User: How does an antibody grip a patch where small, mostly nonpolar helix residues lie right beside acidic and basic side chains? The target is a DUF3240 domain-containing protein from a Rhodocyclaceae bacterium, and the binder is an antibody Fv.

Target: MSSTRHNACLKLILPSALEEQVIDHLLRHPEGVGPFLAYRADGHGRPGSIASSGEQVRGRAARVVVEIQLDAGRAPALVAGLKAELPNADIAWWLTPLMDSGDFS

Starting binder: VH: QVQLVQSEAEVKKPGSSVKVSCKASGGTFNNYVISWVRQAPGQGLEWMGGIVPILDITNYAQKFQGRVTITADKSTSTAYMELSSLRSEDTAVYYCARTNDYDPDSLGLPLAYWGQGTLVTVSS VL: DIQMTQSPSSLSASVGDRVTITCRASQSVSKYLNWYQQKPGKAPKLLIYAADKLQSGVPSRFSGSGSGTDFTLTISSLQPEDFATYYCQQDYDTPWTFGQGTKVEIK

Computed backbone of the complex, before any changes:
Amino acid sequence: MSSTRHNACLKLILPSALEEQVIDHLLRHPEGVGPFLAYRADGHGRPGSIASSGEQVRGRAARVVVEIQLDAGRAPALVAGLKAELPNADIAWWLTPLMDSGDFS
Amino acid sequence: QVQLVQSEAEVKKPGSSVKVSCKASGGTFNNYVISWVRQAPGQGLEWMGGIVPILDITNYAQKFQGRVTITADKSTSTAYMELSSLRSEDTAVYYCARTNDYDPDSLGLPLAYWGQGTLVTVSS
Amino acid sequence: DIQMTQSPSSLSASVGDRVTITCRASQSVSKYLNWYQQKPGKAPKLLIYAADKLQSGVPSRFSGSGSGTDFTLTISSLQPEDFATYYCQQDYDTPWTFGQGTKVEIK
Repeated sequence: MSSTRHNACLKLILPSALEEQVIDHLLRHPEGVGPFLAYRADGHGRPGSIASSGEQVRGRAARVVVEIQLDAGRAPALVAGLKAELPNADIAWWLTPLMDSGDFS
Repeated sequence: QVQLVQSEAEVKKPGSSVKVSCKASGGTFNNYVISWVRQAPGQGLEWMGGIVPILDITNYAQKFQGRVTITADKSTSTAYMELSSLRSEDTAVYYCARTNDYDPDSLGLPLAYWGQGTLVTVSS
Repeated sequence: DIQMTQSPSSLSASVGDRVTITCRASQSVSKYLNWYQQKPGKAPKLLIYAADKLQSGVPSRFSGSGSGTDFTLTISSLQPEDFATYYCQQDYDTPWTFGQGTKVEIK
């Protein structure tokens, strides 16, 4: 029976241009939000989210994915805070339960 | 305005189970923590556990692990707490509570909205 | 589990007095500390969250301070309706835990 202090994963999908601002937001909550990963991906299937001429031609949008492990109860609060700072931003998100987690330390 | 209405007081025999309901109205339910807190006569507050209904994720205080089951029905905005193998020391008022509306500057989970409490009396 | 210890267990004060209640956590809870007021026969009422943030609808005579392990609730000018028991509670790590309570009696 593991301690599951981080029992959910919040995934944010955002335009590359917003990466710095989102990362800065997360860093303001170091004890409420643990370490997170950011990586690049191509977005598909959302025509309104395609901003550049190159993206419009290929039908793909350059994205940054941010993965955050946290307490499930805090994830909606973090989403609300991001929405308040970045209203109407082209950010998608989803939240999944995390069955177990750990590290080798 | 958010309101939590709990089921009526119950009298139970030792060894039986009780299931207390908590219906939320006047606000959203599914993406908040719903907690259960009890208070024995003349005693302080004791957190038993909670649920995030949209994820169906529960946490239980270890003291109650194995005896308490917390569930939620998202379609009716109702949470339930079932406590089994009742003993006389389980006589208490049982509260449900929902976490506060979210503050963009805080990731805290304070319990802002409380039900009226449900007295459960365990006696032979 | 994180243990929360309140001081004092009870106190008597006059209307208009400044009242201070302290709460100590057995380990750091950062600013994840809440204060509740409970009157006899009633559910608890949230006063302060995140150590120092005043809940909507709570009079400004209530304030909170602290971070880490040591926290304080202050009532700047005690009113007759402030007769109650006060609880601190941490929401840093499960199980969420409450202090044992501080009963404030009006002289």

Reply: It has to cover the nonpolar surface without stranding a charge away from water. Every structure and outcome here is a model's prediction, plausible but unverified by measurement. H: and L: mark the binder's heavy and light chains, each numbered sequentially, and target residues have no prefix.

The site includes a helix running through G73, R74 and A77, with R5, H29, E31 and D71 in nearby loops. Each round is compared with the incumbent, the best design so far.

User: Say we engineer L:S30T into CDR-L1. Predicted gain, loss, or no real change in binding?

Reply: No real change. Serine hydrogen-bonds to E31 and rests against it, while threonine keeps only the packing. That bond seems to be worth little, perhaps because water can replace it. The starting design stays.

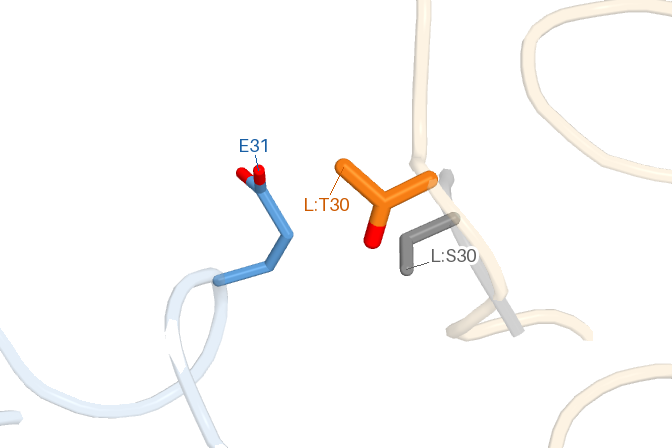
L:S30T beside E31, with the old side chain in gray, the new one in orange and the target in blue. These views use one predicted model apiece and draw its polar contacts as dashes; the text goes by what most predictions agree on, which may be fewer bonds.

User: Is the variant with H:N59H and L:S30R predicted to bind more strongly?

Reply: No, it appears to bind more weakly. H:H59 hydrogen-bonds to N7, which the asparagine only grazed, and L:R30 forms a salt bridge with E31. However, L:Y92 loses its backbone hydrogen bond to R74. New polar contacts may not repay the cost of shedding water, though neither mutation can be blamed individually.

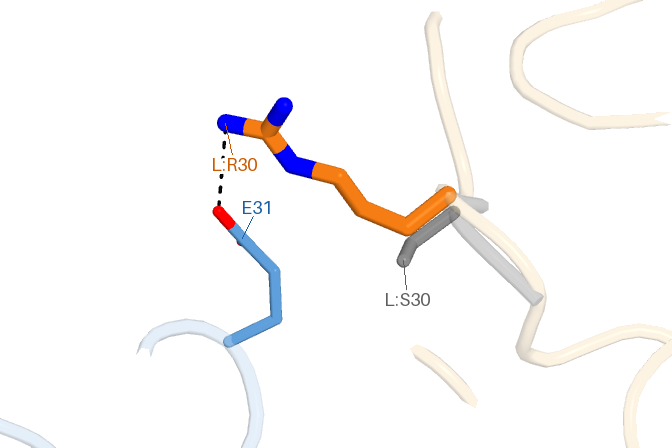
L:S30R next to the target's E31.

User: Any predicted binding penalty from L:Y92G?

Reply: None, and no bonus either. This CDR-L3 tyrosine packs on R5 and bonds to R74 through its backbone, whereas glycine hardly reaches the target. New packing elsewhere, including H:V33 on G73 and H:I57 on A72, may compensate. The incumbent stands.

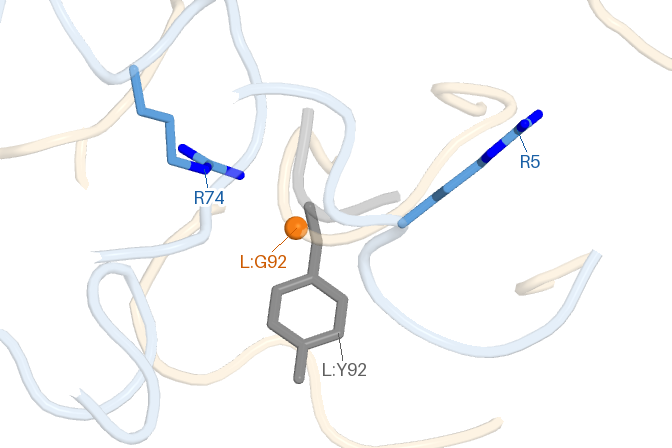
L:Y92G with the target's R5 and R74.

User: Would H:P104D with L:S30L count as affinity-maturing in the model?

Reply: No, predicted affinity erodes sharply, and the binder has no reliable placement. H:P104 lay against A84, so aspartate may both loosen CDR-H3 and bring a charge to a nonpolar spot. Leucine also cannot hydrogen-bond to E31, although losing that bond was harmless in round one.

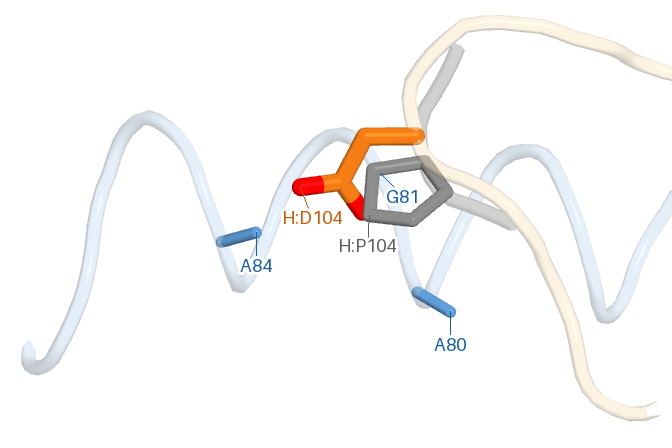
H:P104D near the target's A80, G81 and A84.

User: Suppose we introduce H:D105S. Does modelled binding rise, fall or hold?

Reply: It holds. Aspartate and serine both merely brush H29, so this CDR-H3 charge seems to contribute little. The mutation is not kept.

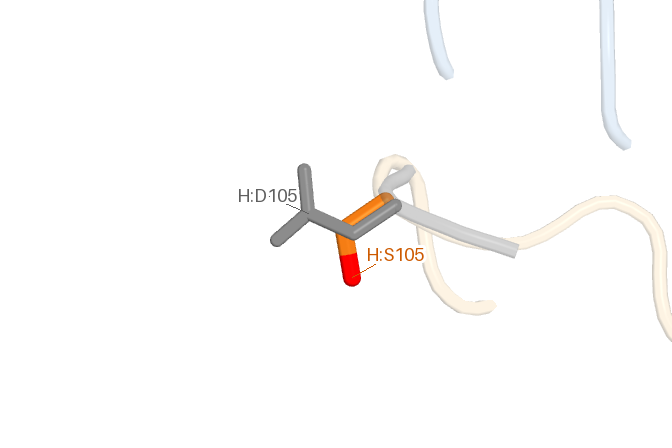
H:D105S, with no target residue close enough to draw.

User: Is H:L109Y expected to bind more strongly?

Reply: No, it appears far weaker, with no dependable pose. The leucine, also in CDR-H3, lies on G73 and R74. Glycine lets a partner come right up to the helix backbone, and a long, rigid tyrosine probably cannot fit that close.

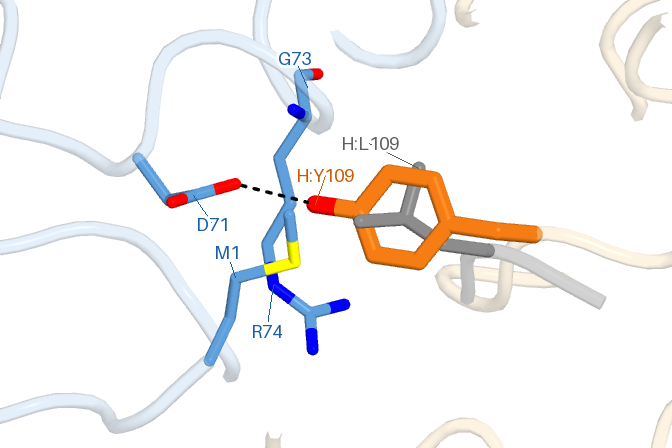
H:L109Y among the target's M1, D71, G73 and R74.

User: Does the model see a penalty from H:L107A plus L:Y32D?

Reply: Yes, a large one, and the complex no longer settles into a clear arrangement. H:L107 nestled among H29, G32, R74, A77 and L78, while L:Y32 packed on G32 and R74 and bonded to the G32 backbone. Alanine would leave a gap, and aspartate would put a negative charge near E31. Either could be responsible.

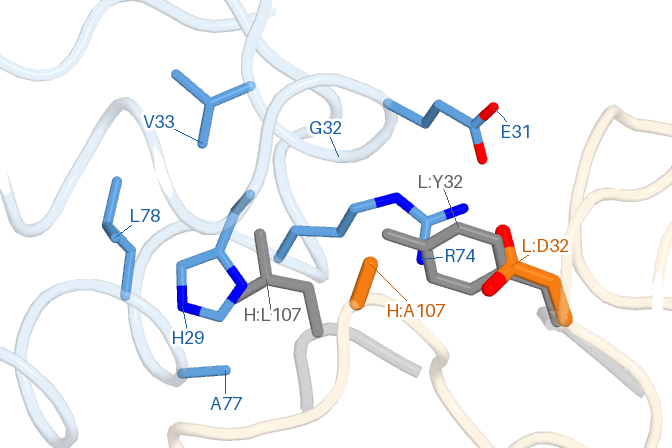
H:L107A and L:Y32D laid onto the earlier design's pose, with the target's H29, E31, G32, R74, A77 and L78.

User: Would H:N59R with H:L107Y be expected to mature affinity?

Reply: No, predicted affinity drops steeply, again without a trustworthy pose. Tyrosine may overfill the hollow that H:L107 occupies, and arginine adds a long cation where asparagine scarcely met T4 and N7. Both replacements of H:L107 fare badly, which suggests a size requirement, but each comes with another mutation.

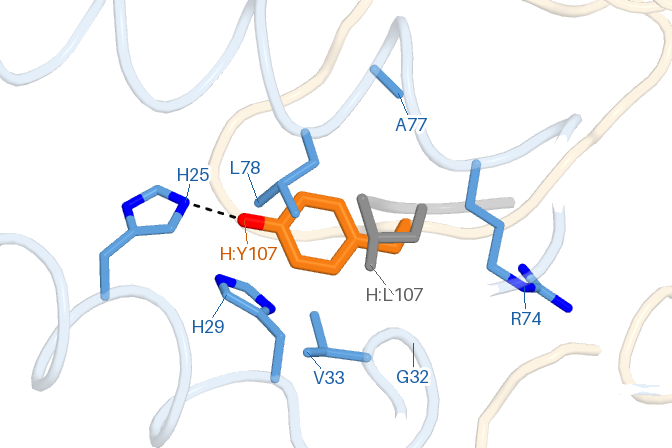
H:L107Y facing the target's H29, G32, R74, A77 and L78.

User: Say we put L:T94Y into CDR-L3. Predicted gain, loss, or no real change?

Reply: A gain. Threonine has no steady contact, but tyrosine reaches D71, packing against it and hydrogen-bonding to it. A phenolic hydroxyl is a good donor for a carboxylate. L:D91 also gains a salt bridge with R74, while H:P104 leaves A84. This variant becomes the incumbent.

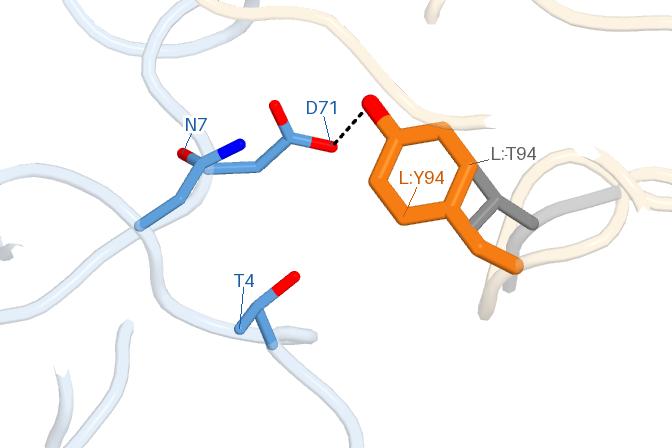
L:T94Y with the target's T4, N7 and D71.

User: Is H:T99V, added to that design, predicted to bind more strongly?

Reply: No, it appears comparable. Neither of these similarly shaped residues holds a contact with the target. H:P104 returns to A84, while the L:D91 salt bridge and some light-chain packing lapse, with no net effect. H:T99 stays.

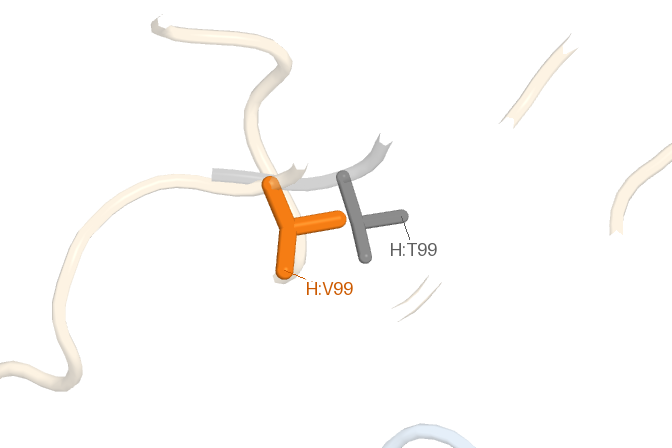
H:T99V, with no target residue near enough to show.

User: Any modelled binding penalty from H:L109R?

Reply: Yes, a penalty. Arginine preserves the packing on G73 and R74 and adds a salt bridge with D71. It also brings a positive charge close to R74, whose salt bridge with L:D91 disappears. Repulsion plausibly outweighs the new pairing.

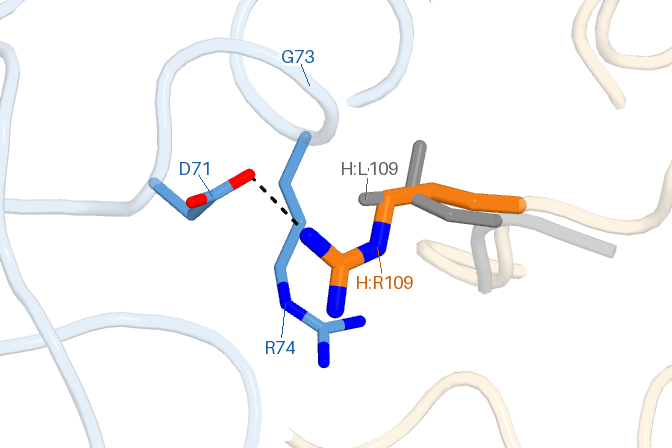
H:L109R beside the target's D71, G73 and R74.

User: Would L:D93R with L:Y94W be an affinity-maturing change in the model?

Reply: No, predicted affinity erodes. L:D93 packed on R5, but arginine, which shares R5's charge, only skims D71. Tryptophan gives up the tyrosine's hold on D71 and scarcely meets N7, and L:Y92 loses its R5 contacts. CDR-L3 seems to loosen overall, so the cost cannot be divided between the mutations.

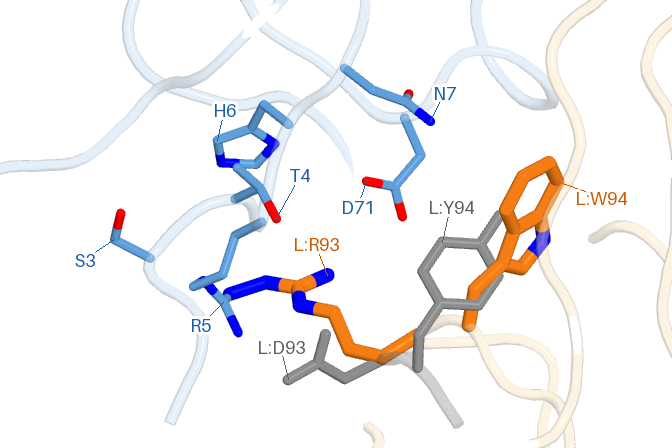
L:D93R and L:Y94W near the target's T4, R5, N7 and D71.

User: Suppose we combine H:D105N and H:L109E. Is binding expected to rise, fall or hold?

Reply: It is expected to fall a long way, and no credible pose emerges. H:D105 was marginal and tolerated serine, so suspicion rests on the glutamate, which replaces the leucine covering G73 and R74. This pair alone cannot establish that.

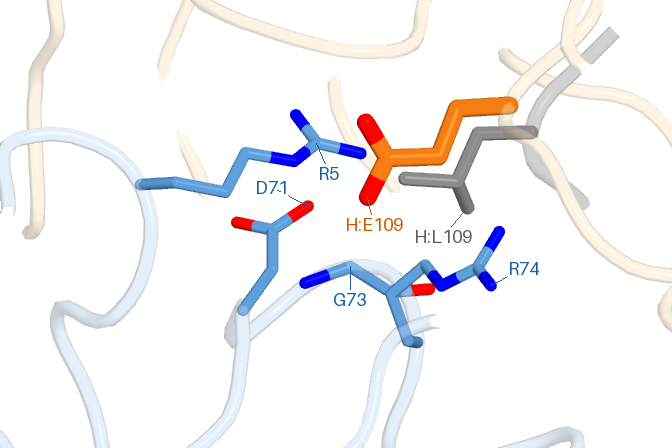
H:L109E with the target's R5, D71, G73 and R74.

User: Is the variant with L:Y32L and L:Y92W predicted to bind more strongly?

Reply: Yes, it appears stronger. L:L32 keeps the tyrosine's packing on E31 but gives up G32 and R74. L:W92 retains the packing and backbone bond to R5, and trades a hydrogen bond to E31 for packing against it. H:L107 now rests on E31 too. Better nonpolar cover along that side chain may explain the gain, but the credit belongs to the pair. Both join the incumbent.

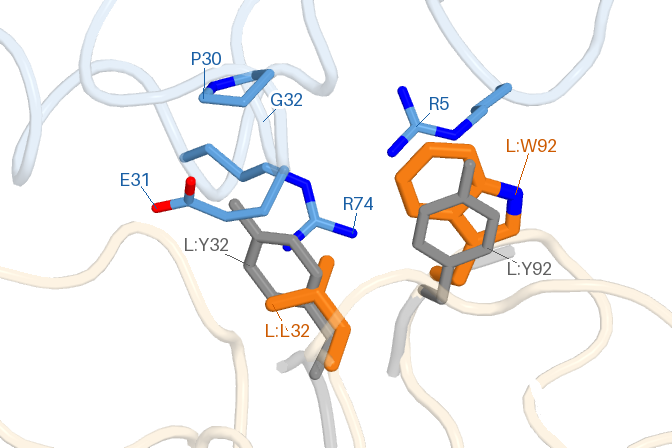
L:Y92W and L:Y32L around the target's R5, E31, G32 and R74.

User: Is a penalty predicted for H:L109E by itself?

Reply: Yes, a severe one, with no well-defined pose, so glutamate needs no help from H:D105N to do damage. Although R74 might attract it, D71 is also close, and a carboxylate is costly to bury. Taken with tyrosine and arginine, this suggests the position needs a compact, uncharged side chain.

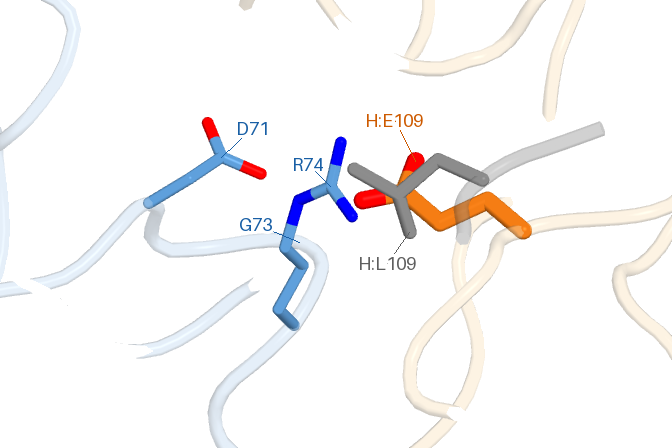
H:L109E near the target's D71, G73 and R74.

User: Would H:N59F be expected to mature affinity?

Reply: Yes, predicted affinity improves. The CDR-H2 asparagine only grazed N7, whereas phenylalanine lies on G73, where a flat ring can approach the backbone. H:V33 also meets G73, H:L55 gains P76 and H:Y102 gains A80, although H:L109 leaves G73, H:L107 stops packing on R74 and H:I57 leaves N7. The helix seems better covered overall. The more polar histidine and arginine appeared here only in pairs, so they give no clean comparison. H:F59 enters the incumbent.

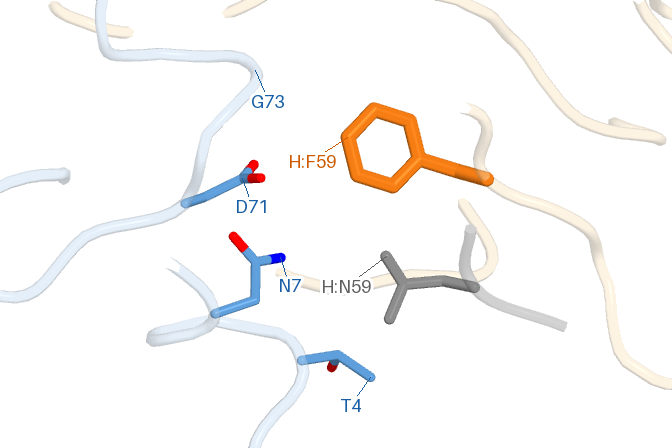
H:N59F with the target's T4, N7, D71 and G73.

User: Say we engineer in H:Y32H and H:T99V. Modelled gain, loss, or no real change?

Reply: A large loss. Neither position steadily touches the target before or after, so direct contacts do not explain it. H:L55 loses P76, H:Y102 loses A80 and H:P104 loses a backbone bond to H29, while H:V52 and H:I57 gain packing. H:T99V was neutral in an earlier design, so H:Y32 in CDR-H1, or the two residues together, may support the loops' shape.

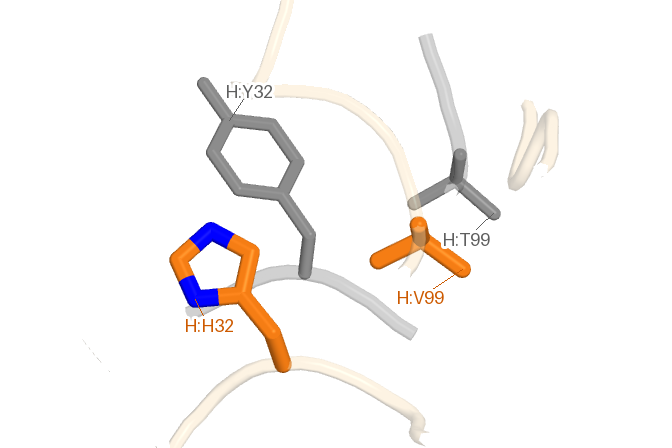
H:Y32H and H:T99V, with no target residue within drawing range.

User: Is H:L55D predicted to bind more strongly?

Reply: No, it appears far weaker. This CDR-H2 leucine packs on P76 and L95, a nonpolar surface with little to offer a carboxylate. The binder shifts to a different pose, where aspartate touches H29 and pairs with R74. That salt bridge belongs to a poorer arrangement, and the incumbent stands.

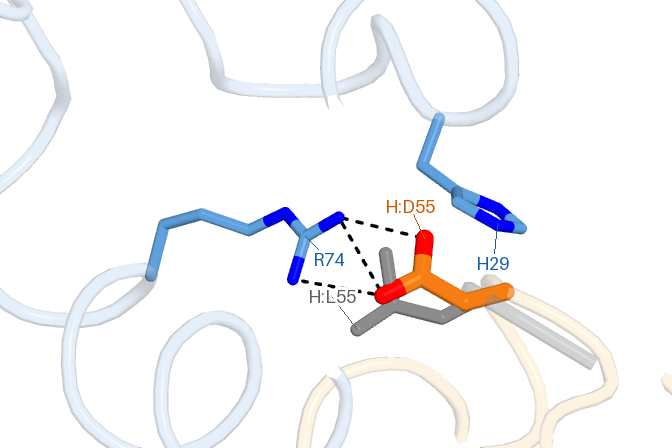
H:L55D with the old binder laid onto the new pose, beside the target's H29 and R74.

User: Which design comes out best overall?

Reply: The one carrying L:T94Y, L:Y32L, L:Y92W and H:N59F. It is predicted to bind far better than the start, with moderate confidence in its interface.

Final binder: VH: QVQLVQSEAEVKKPGSSVKVSCKASGGTFNNYVISWVRQAPGQGLEWMGGIVPILDITFYAQKFQGRVTITADKSTSTAYMELSSLRSEDTAVYYCARTNDYDPDSLGLPLAYWGQGTLVTVSS VL: DIQMTQSPSSLSASVGDRVTITCRASQSVSKLLNWYQQKPGKAPKLLIYAADKLQSGVPSRFSGSGSGTDFTLTISSLQPEDFATYYCQQDWDYPWTFGQGTKVEIK

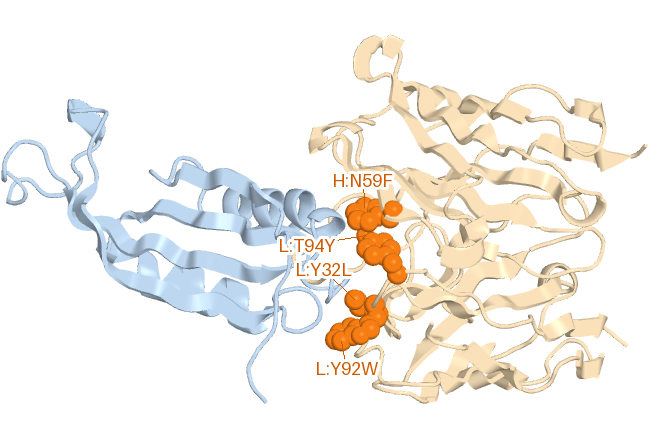
The whole final complex, with the target pale blue, the binder pale orange and side chains that differ from the start as orange spheres.

User: What does this target want from a binder?

Reply: The predictions favor nonpolar cover on the helix, supplied by the heavy chain. That means an aromatic H:F59 on G73, H:Y102 along P76, A77 and A80, and leucines at H:55 against P76 and L95, at H:107 between the helix and the H29 loop, and at H:109 against R74.

On the charged loops, they favor L:Y94 hydrogen-bonding to D71, and L:L32 with L:W92 packing around E31 and R5. L:D91 pairs with R74 and L:D93 sits by R5, though neither is tested alone. L:S30 and H:D105 tolerate small polar substitutes.

The modelled results argue against charge at H:55 or H:109, a bulky ring at H:109 and, less certainly, resizing H:L107 or altering H:P104 or H:Y32. Above all, they discourage trading a well-fitted nonpolar side chain for a salt bridge.